Mutations in an antibody Fv modelled against a DUF2384 domain-containing protein

The target was a DUF2384 domain-containing protein from Hyphomicrobiales.

Target sequence, whose residues carry no prefix below: MSNLARKQTADNLRGRAGILAEAEAAALSGSALRLAPSRVKAALAPHFDANEIESVVAPHRTLQRRVARGEALTEDESDRAVRLARIADHAERVFGDSDKAGRWLRKPVPALHGRTPVELLQTETGARKVEDELIRIDHGIFG

Starting Fv, numbered sequentially along each of its heavy (H:) and light (L:) chains: VH: EVQLQQSGAELVRPGALVKLSCKASGFSLTRLYIHWVKQRPEQGLEWIGWIRPISNYTIYDPRFRGKASITADTSSNTAYLQLSSLTSEDAAVYYCATRRIGGRRGEQYWGQGTTLTVSA VL: DIQMTQSPSSLFASLGGKVTITCKASQDIFDLIAWFQHKPGKGPRLLIHYDNIRAPGIPSRFSGSGSGRDYSFSISNLEPEDIATYYCLQRFYLGTFGGGTKLEIK

A model of the two together, with the target as the first chain:
């Protein structure tokens, strides 16, 4: 495995994959998940810009304050960050390519009534609809 | 291995109704999506729709709404395509097709086809 | 609805040669395209899906490429069993076949 491939694997474990693993562990142990804001920004940046993260996870001023004070996100904010990470991870698995997944997340999708996947991530119900569409794409033969 | 056995050739009159069958073996229908495809020699292939048999949820191409009705009977492991108000445009070979949920990407199973002839 | 424009409608080629068939979608379909072979008296056969991934058992002389709205399918080292009609299908939303390409080999 090349040095670049090892670095990319390690970055994945610290980034989005690490957040998802930590969330699973917290859920199974019944403990609260409280993620560092800088960790969330770095992990989500490949697929979400700052405005998208702030619209779902926490407002700009709140994130800035938590970074400046070294404070973790609340449990609810951390759950919303996990929602974004989960959808990005799922889309990458379905399309097999990070750029394709990113473009799909911003495309108006007819099966989602013309909404974009990113728009629907504002709510857990919307995220479930996005996951349903990814499952259809992954498992279908035809339309 | 999934095998799909389709019903035999049909000769019907214009205006009539026909119901074609597609029996699965080797796998439960509840773990499949069943698609139907229409083939005419000069007009090519057309996807009609699919059914998820466990929920009876169906999706149709708009051109077949009102013409086709896809159903399934999980107890007999059989899917059906009903075509109503038949015309010469409905004369075709009809195929069912599926893939196992959780199977290899790109795997496919096809029925042998059912020829429908519509005579005046 | 998504339209698929397939070209050409027919082809003649020599054994051992190469042919290329194209499909243009009316909108971005995110590589959700498949290519099928259809021979008289038989059901269609999936060759390529997700733009460029061969189905199980399909020889490497069949290939696909493309992105966005523009997709290509090629057969190299043509053999007599390749005489068939070929179809693209988009599956981004519902399913739409292209018009087909009838391949003859001399």

All structures and binding effects described here are computed predictions, not laboratory measurements.

Step 1. Lysine in place of H:Arg105, in CDR-H3, was predicted to be neutral. The arginine had formed a salt bridge with target Asp138 and a hydrogen bond to the backbone of Arg93. Lysine kept the salt bridge, as its positive charge would suggest, but lost the hydrogen bond, which therefore seemed to contribute little. The starting design remained the baseline, the best design so far.

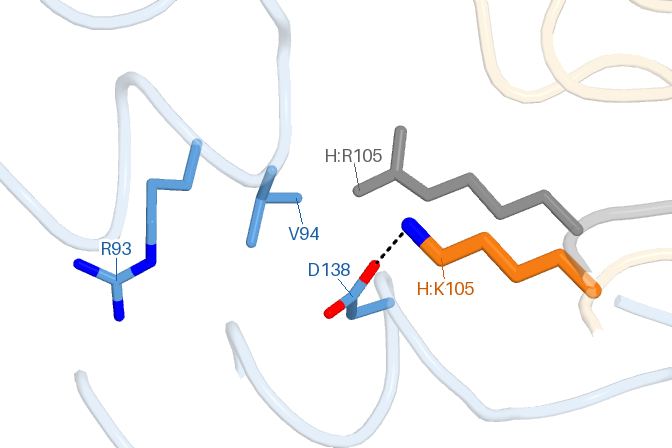
Lysine in place of H:Arg105 near Arg93, Val94 and Asp138, with the old side chain in gray, the new one in orange and target residues in blue. The close-ups each come from a single predicted structure, whose polar contacts are dashed; the text counts only contacts that most of the models share.

Step 2. Phenylalanine in place of H:Arg105, together with valine in place of L:Tyr93 in CDR-L3, was predicted to be deleterious. The variant could not be placed reliably on the target, so its contacts were unknown. Phenylalanine had no charge to offer Asp138, and valine was much smaller than the tyrosine that had rested against Pro110 and Ala111. Either change could have been responsible, and neither was kept.

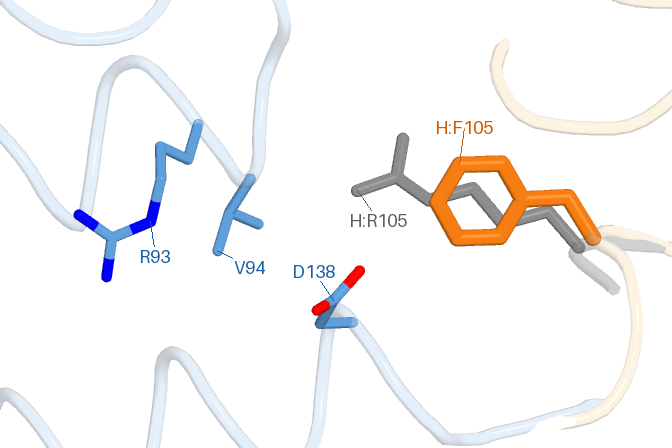
Phenylalanine in place of H:Arg105 near target Arg93, Val94 and Asp138, with the variant overlaid on the earlier design's pose.

Step 3. Tyrosines in place of both H:Thr98 and H:Arg105 gave a design that was inferior by the score. Again the binding mode was uncertain. The threonine had made no consistent target contact, whereas the arginine had engaged Arg93 and Asp138. Two added aromatic rings may have disturbed the shape of CDR-H3, but their effects could not be separated. The baseline was unchanged.

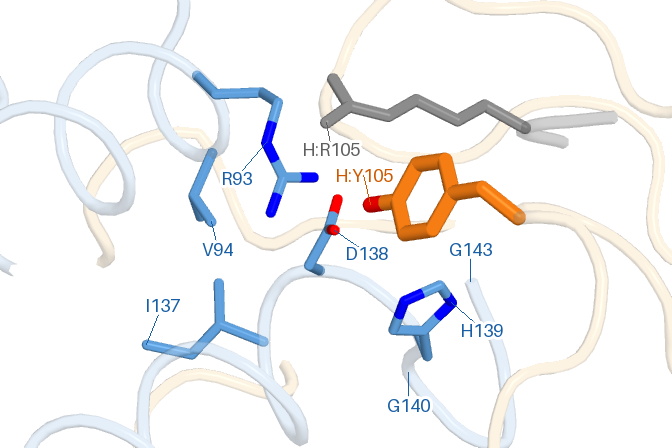
Tyrosine in place of H:Arg105, shown with target residues including Arg93, Asp138 and His139.

Step 4. Valine in place of H:Gly102 in CDR-H3, with serine in place of L:Asp28 in CDR-L1, was predicted to be deleterious. The glycine had only grazed His139, and valine found no stable partner. Serine gave up the aspartate's salt bridge with Arg103 for a marginal contact with Lys107, and H:Arg105 lost its hydrogen bond to the Arg93 backbone. Removing an acid from beside a basic helix was a plausible cause, as was stiffening the loop at a glycine. Both mutations were discarded.

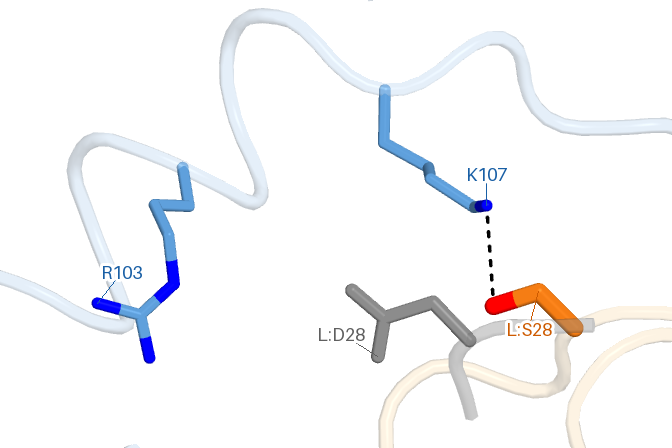
Serine in place of L:Asp28 beside target Arg103 and Lys107.

Step 5. Leucine in place of L:Phe92, in CDR-L3, was predicted to be beneficial. It gave up the ring's packing against Pro110 but preserved the hydrogen bond from its own backbone to Arg136. The gains appeared in CDR-L1, where L:Gln27 formed a hydrogen bond with Lys107 and L:Phe30 extended its packing to Phe95 and Lys100, although L:Arg91 lost its backbone bond to Arg136. The smaller hydrophobic side chain may have let the light chain settle more closely against the target. This variant became the baseline.

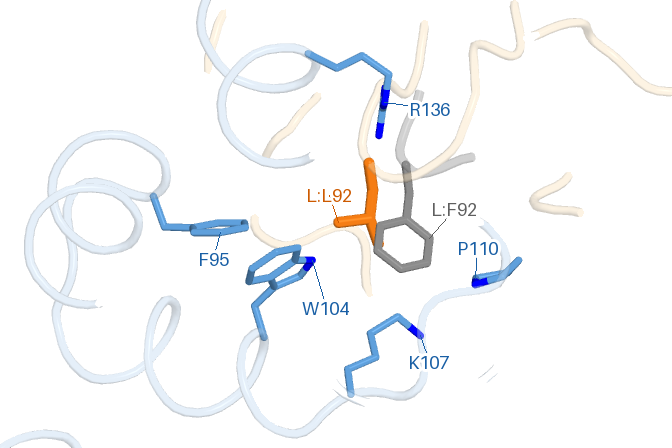
Leucine in place of L:Phe92 among target Phe95, Trp104, Lys107, Pro110 and Arg136.

Step 6. With phenylalanine in place of H:Gly102 and leucine in place of L:Tyr93, the design was inferior by the score. Like the glycine before it, the phenylalanine made no lasting target contact. Leucine still lay against Pro110 but no longer reached Ala111. The recently gained contacts of L:Gln27 with Lys107 and L:Phe30 with Lys100 disappeared, as did the packing of H:Trp50 on Arg136. Neither mutation could be blamed individually, and the baseline stood.

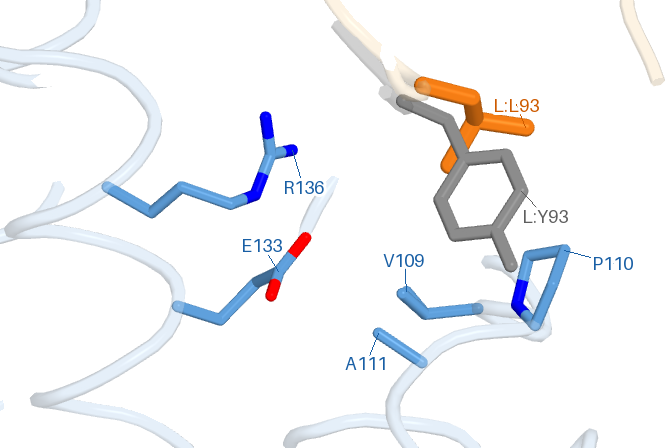
Leucine in place of L:Tyr93 near target Pro110, Ala111 and Arg136.

Step 7. Glutamate in place of L:Tyr93 was superior by the score. It lost the Ala111 contact but kept the packing on Pro110 and added a salt bridge with Lys107. This suggested that the target loop rewarded a negative charge, which tyrosine, valine and leucine could not supply. Elsewhere, H:His35 gained contact with Gly140, H:Ile59 with Arg136 and H:Ala97 with Phe142. H:Trp47 left Phe142, H:Trp50 left Arg136, and L:Tyr50 lost a hydrogen bond to Asp138. The new baseline carried L:Leu92 and L:Glu93.

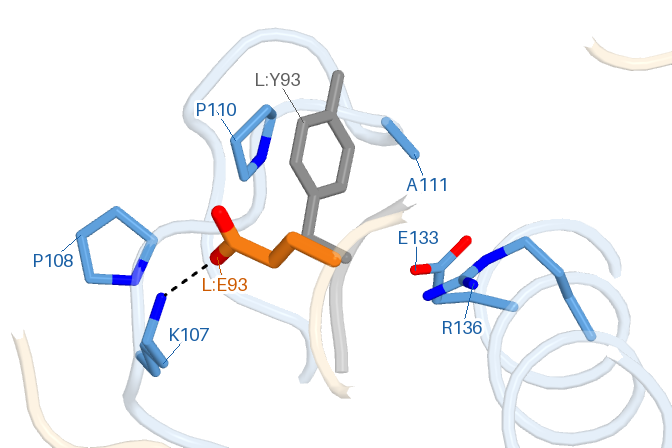
Glutamate in place of L:Tyr93, shown with target residues including Lys107, Pro110 and Ala111.

Step 8. Leucine in place of H:Arg105, combined with phenylalanine in place of L:Leu89 in CDR-L3, was predicted to be neutral. The new leucine lost the polar contacts with Arg93 and Asp138 and only brushed Gly143. The phenylalanine reached Phe142 as well as the original partner, Ile141. H:Trp110 gained packing on Ile141 while H:Trp47 lost it, and H:His35 lost its hydrogen bond to the Gly140 backbone. Added hydrophobic contact may have offset the losses; in this combination, at least, the Asp138 salt bridge was dispensable. The pair was not adopted.

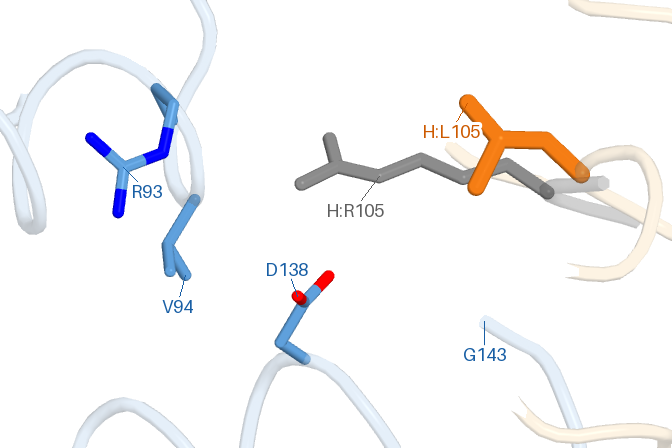
Leucine in place of H:Arg105 with target Arg93, Val94, Asp138 and Gly143.

Step 9. Valine in place of L:Leu32, in CDR-L1, was predicted to be deleterious. Leucine had packed against Phe95, and valine touched both Phe95 and Ile137, so the local contacts did not explain the result. Farther away, H:Gly106 lost its main-chain hydrogen bond with Gly143. The shorter side chain may have shifted how the Fv sat on the target. Leucine was retained.

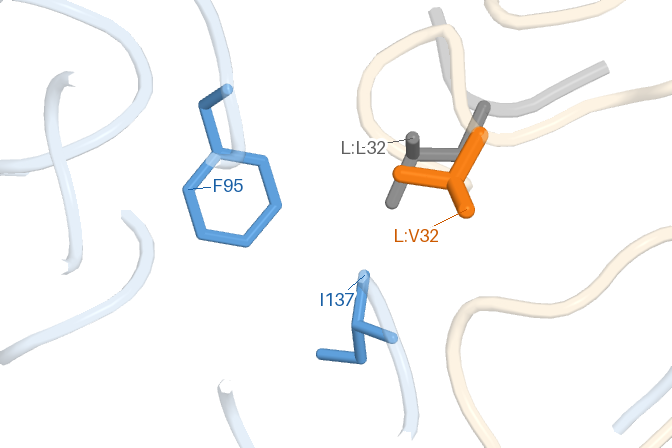
Valine in place of L:Leu32 next to target Phe95 and Ile137.

Step 10. Threonine in place of H:Tyr33 in CDR-H1, with phenylalanine restored in place of L:Leu92, was far inferior by the score. No dependable model of the complex emerged. In the baseline, the tyrosine had packed on His139, while the leucine had packed on Phe95 and bonded to Arg136 through its backbone. The reversion undid a favorable mutation, and threonine may have been too small to cover His139, but the share of each was unknown. Both were rejected.

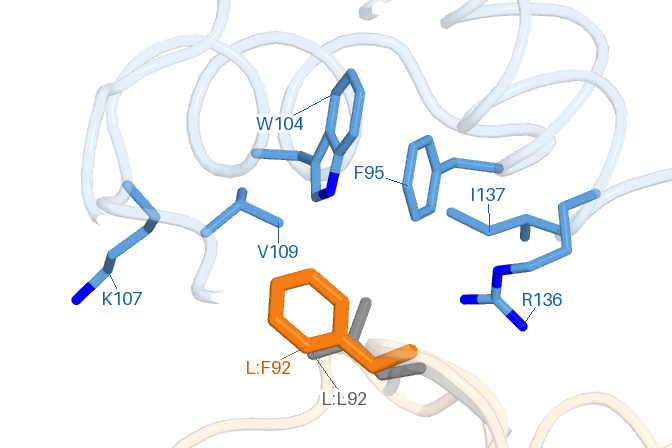
Phenylalanine in place of L:Leu92, shown with target residues including Phe95, Trp104 and Arg136.

Step 11. Glutamate in place of L:Gly95, in CDR-L3, was predicted to be neutral. Whereas glycine had scarcely reached Ile141, glutamate packed against Gly140 and Ile141 and hydrogen-bonded to the Ile141 backbone. H:His35 switched its hydrogen bond from the backbone of Gly140 to that of Ile141, H:Ala97 moved from Phe142 to Ile141, H:Trp47 lost Ile141, and H:Trp50 regained Arg136. These exchanges, and perhaps the cost of burying a charge, appeared to cancel the gain. The baseline kept its glycine.

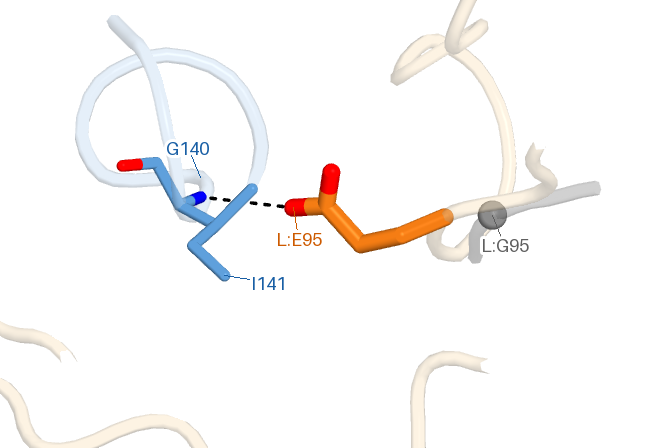
Glutamate in place of L:Gly95 beside target Gly140 and Ile141.

Step 12. Serine in place of L:Leu32 was inferior by the score. The small polar side chain made only slight contact with Phe95 and Ile137. L:Arg91 recovered its backbone bond to Arg136, but H:Tyr33 lost His139, and H:His35 lost both its packing and its hydrogen bond at Gly140. Together with the valine result, this suggested that the hydrophobic patch needed the reach of leucine, which stayed in the baseline.

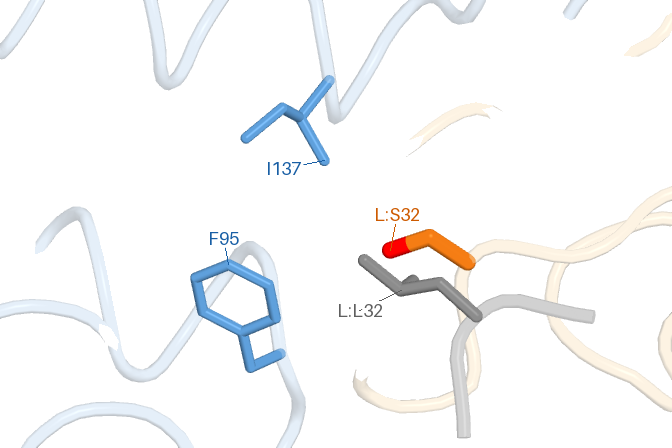
Serine in place of L:Leu32 next to target Phe95 and Ile137.

Step 13. Tyrosine in place of L:Leu92 and glutamine in place of L:Glu93 were together predicted to be strongly deleterious. Tyrosine packed on Phe95, Trp104 and Ile137 and hydrogen-bonded to Trp104, but the backbone bond to Arg136 was gone. Uncharged glutamine held neither Lys107 nor Pro110. H:Trp50 gained His139 and L:Arg91 gained packing on Ile141, while H:His35 lost Gly140 and H:Arg105 lost its salt bridge with Asp138. Aromatic bulk at L:92 and the missing charge at L:93 were both plausible causes, and neither mutation was carried forward.

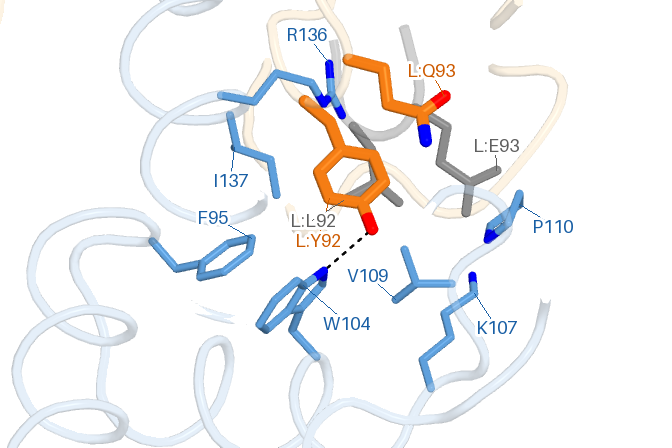
Tyrosine in place of L:Leu92 and glutamine in place of L:Glu93, with target residues including Phe95, Trp104, Lys107 and Pro110.

Step 14. Isoleucine in place of H:Tyr33, with glycine in place of L:Leu94 in CDR-L3, was level with the baseline by the score. Isoleucine preserved the packing on His139, suggesting that a sizeable aliphatic side chain could stand in for the ring. Glycine removed only faint contacts with Arg136 and Ile141. The hydrogen bonds from H:His35 to Gly140 and from H:Gly106 to Gly143 were lost without evident net cost. The baseline was left as it was.

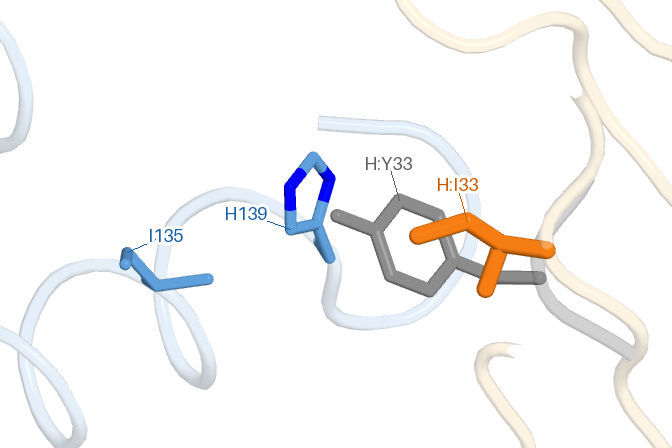
Isoleucine in place of H:Tyr33 near target Ile135 and His139.

Step 15. Lysine in place of L:Arg91 in CDR-L3, together with glutamate in place of L:Gly95, was predicted to be beneficial. The arginine had hydrogen-bonded to the backbones of Ile137 and Ile141 and packed on Gly143. Lysine bonded to the backbones of Ile137 and Phe142, packed on both residues, and engaged Arg136 through its own backbone. Glutamate again lay against Gly140 and Ile141 and bonded to the Ile141 backbone. H:Ala97 moved from Phe142 to Ile141, and H:Arg99 gained packing on Phe142 and a bond to the Gly140 backbone, while H:His35 lost its bond there and H:Trp47 lost Ile141. Because the glutamate alone had been neutral, the gain appeared to require lysine, whose slimmer tip may have fitted the target's tail better. Lysine was not tested alone, so cooperation remained possible. Both mutations were kept.

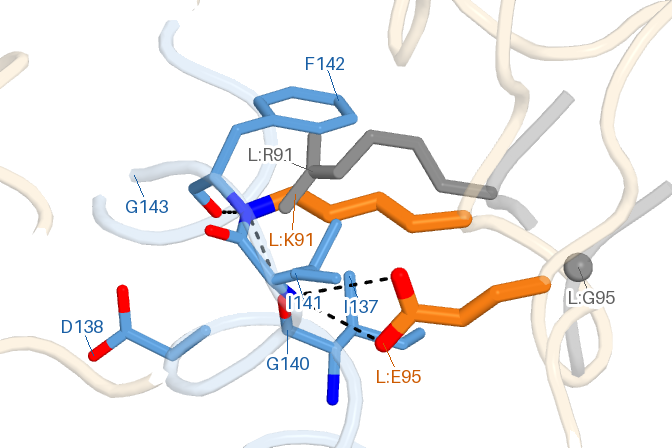
Lysine in place of L:Arg91 and glutamate in place of L:Gly95, with target residues including Ile137, Gly140, Ile141 and Phe142.

The best design thus carried L:Lys91, L:Leu92, L:Glu93 and L:Glu95, all in CDR-L3. It was far superior to the starting design by the score, and its interface was predicted with confidence.

Final Fv sequence: VH: EVQLQQSGAELVRPGALVKLSCKASGFSLTRLYIHWVKQRPEQGLEWIGWIRPISNYTIYDPRFRGKASITADTSSNTAYLQLSSLTSEDAAVYYCATRRIGGRRGEQYWGQGTTLTVSA VL: DIQMTQSPSSLFASLGGKVTITCKASQDIFDLIAWFQHKPGKGPRLLIHYDNIRAPGIPSRFSGSGSGRDYSFSISNLEPEDIATYYCLQKLELETFGGGTKLEIK

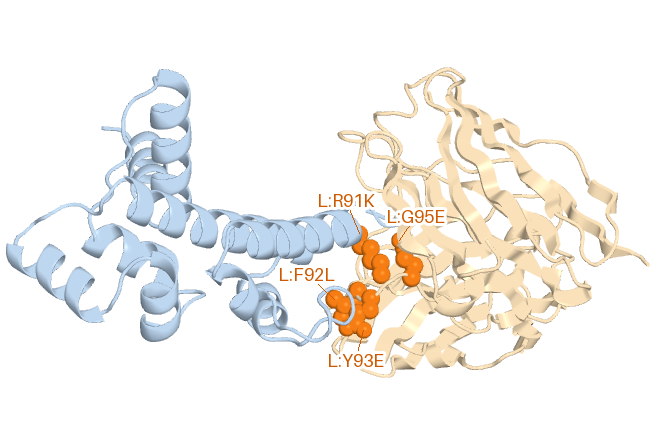
The whole final complex, with the target in pale blue, the binder in pale orange and the side chains that differ from the start as orange spheres.

The predictions favored a binder that enclosed the target's tail, from His139 to Gly143, between its two chains. Hydrophobic side chains held Ile141 (H:Ala97, H:Trp110, L:Leu89) and Phe142 (L:Ala34, L:Leu46, L:Tyr50, L:Leu89), while H:Tyr33 or an isoleucine there covered His139. Polar side chains at H:His35, H:Arg99, L:Lys91 and L:Glu95 bonded to the backbone in and just before this tail. Target Phe95 was best served by leucines at L:32 and L:92 beside the ring of L:Phe30, and the basic Lys100, Arg103 and Lys107 were matched by L:Asp31, L:Asp28 and L:Glu93, respectively.

The predictions disfavored shorter side chains at L:32 and an aromatic ring at L:92. Replacing H:Gly102, placing an aromatic residue at H:105, or removing the charge of L:Asp28 or L:Glu93 also accompanied poorer scores, although only in paired mutations, so these cautions were less certain.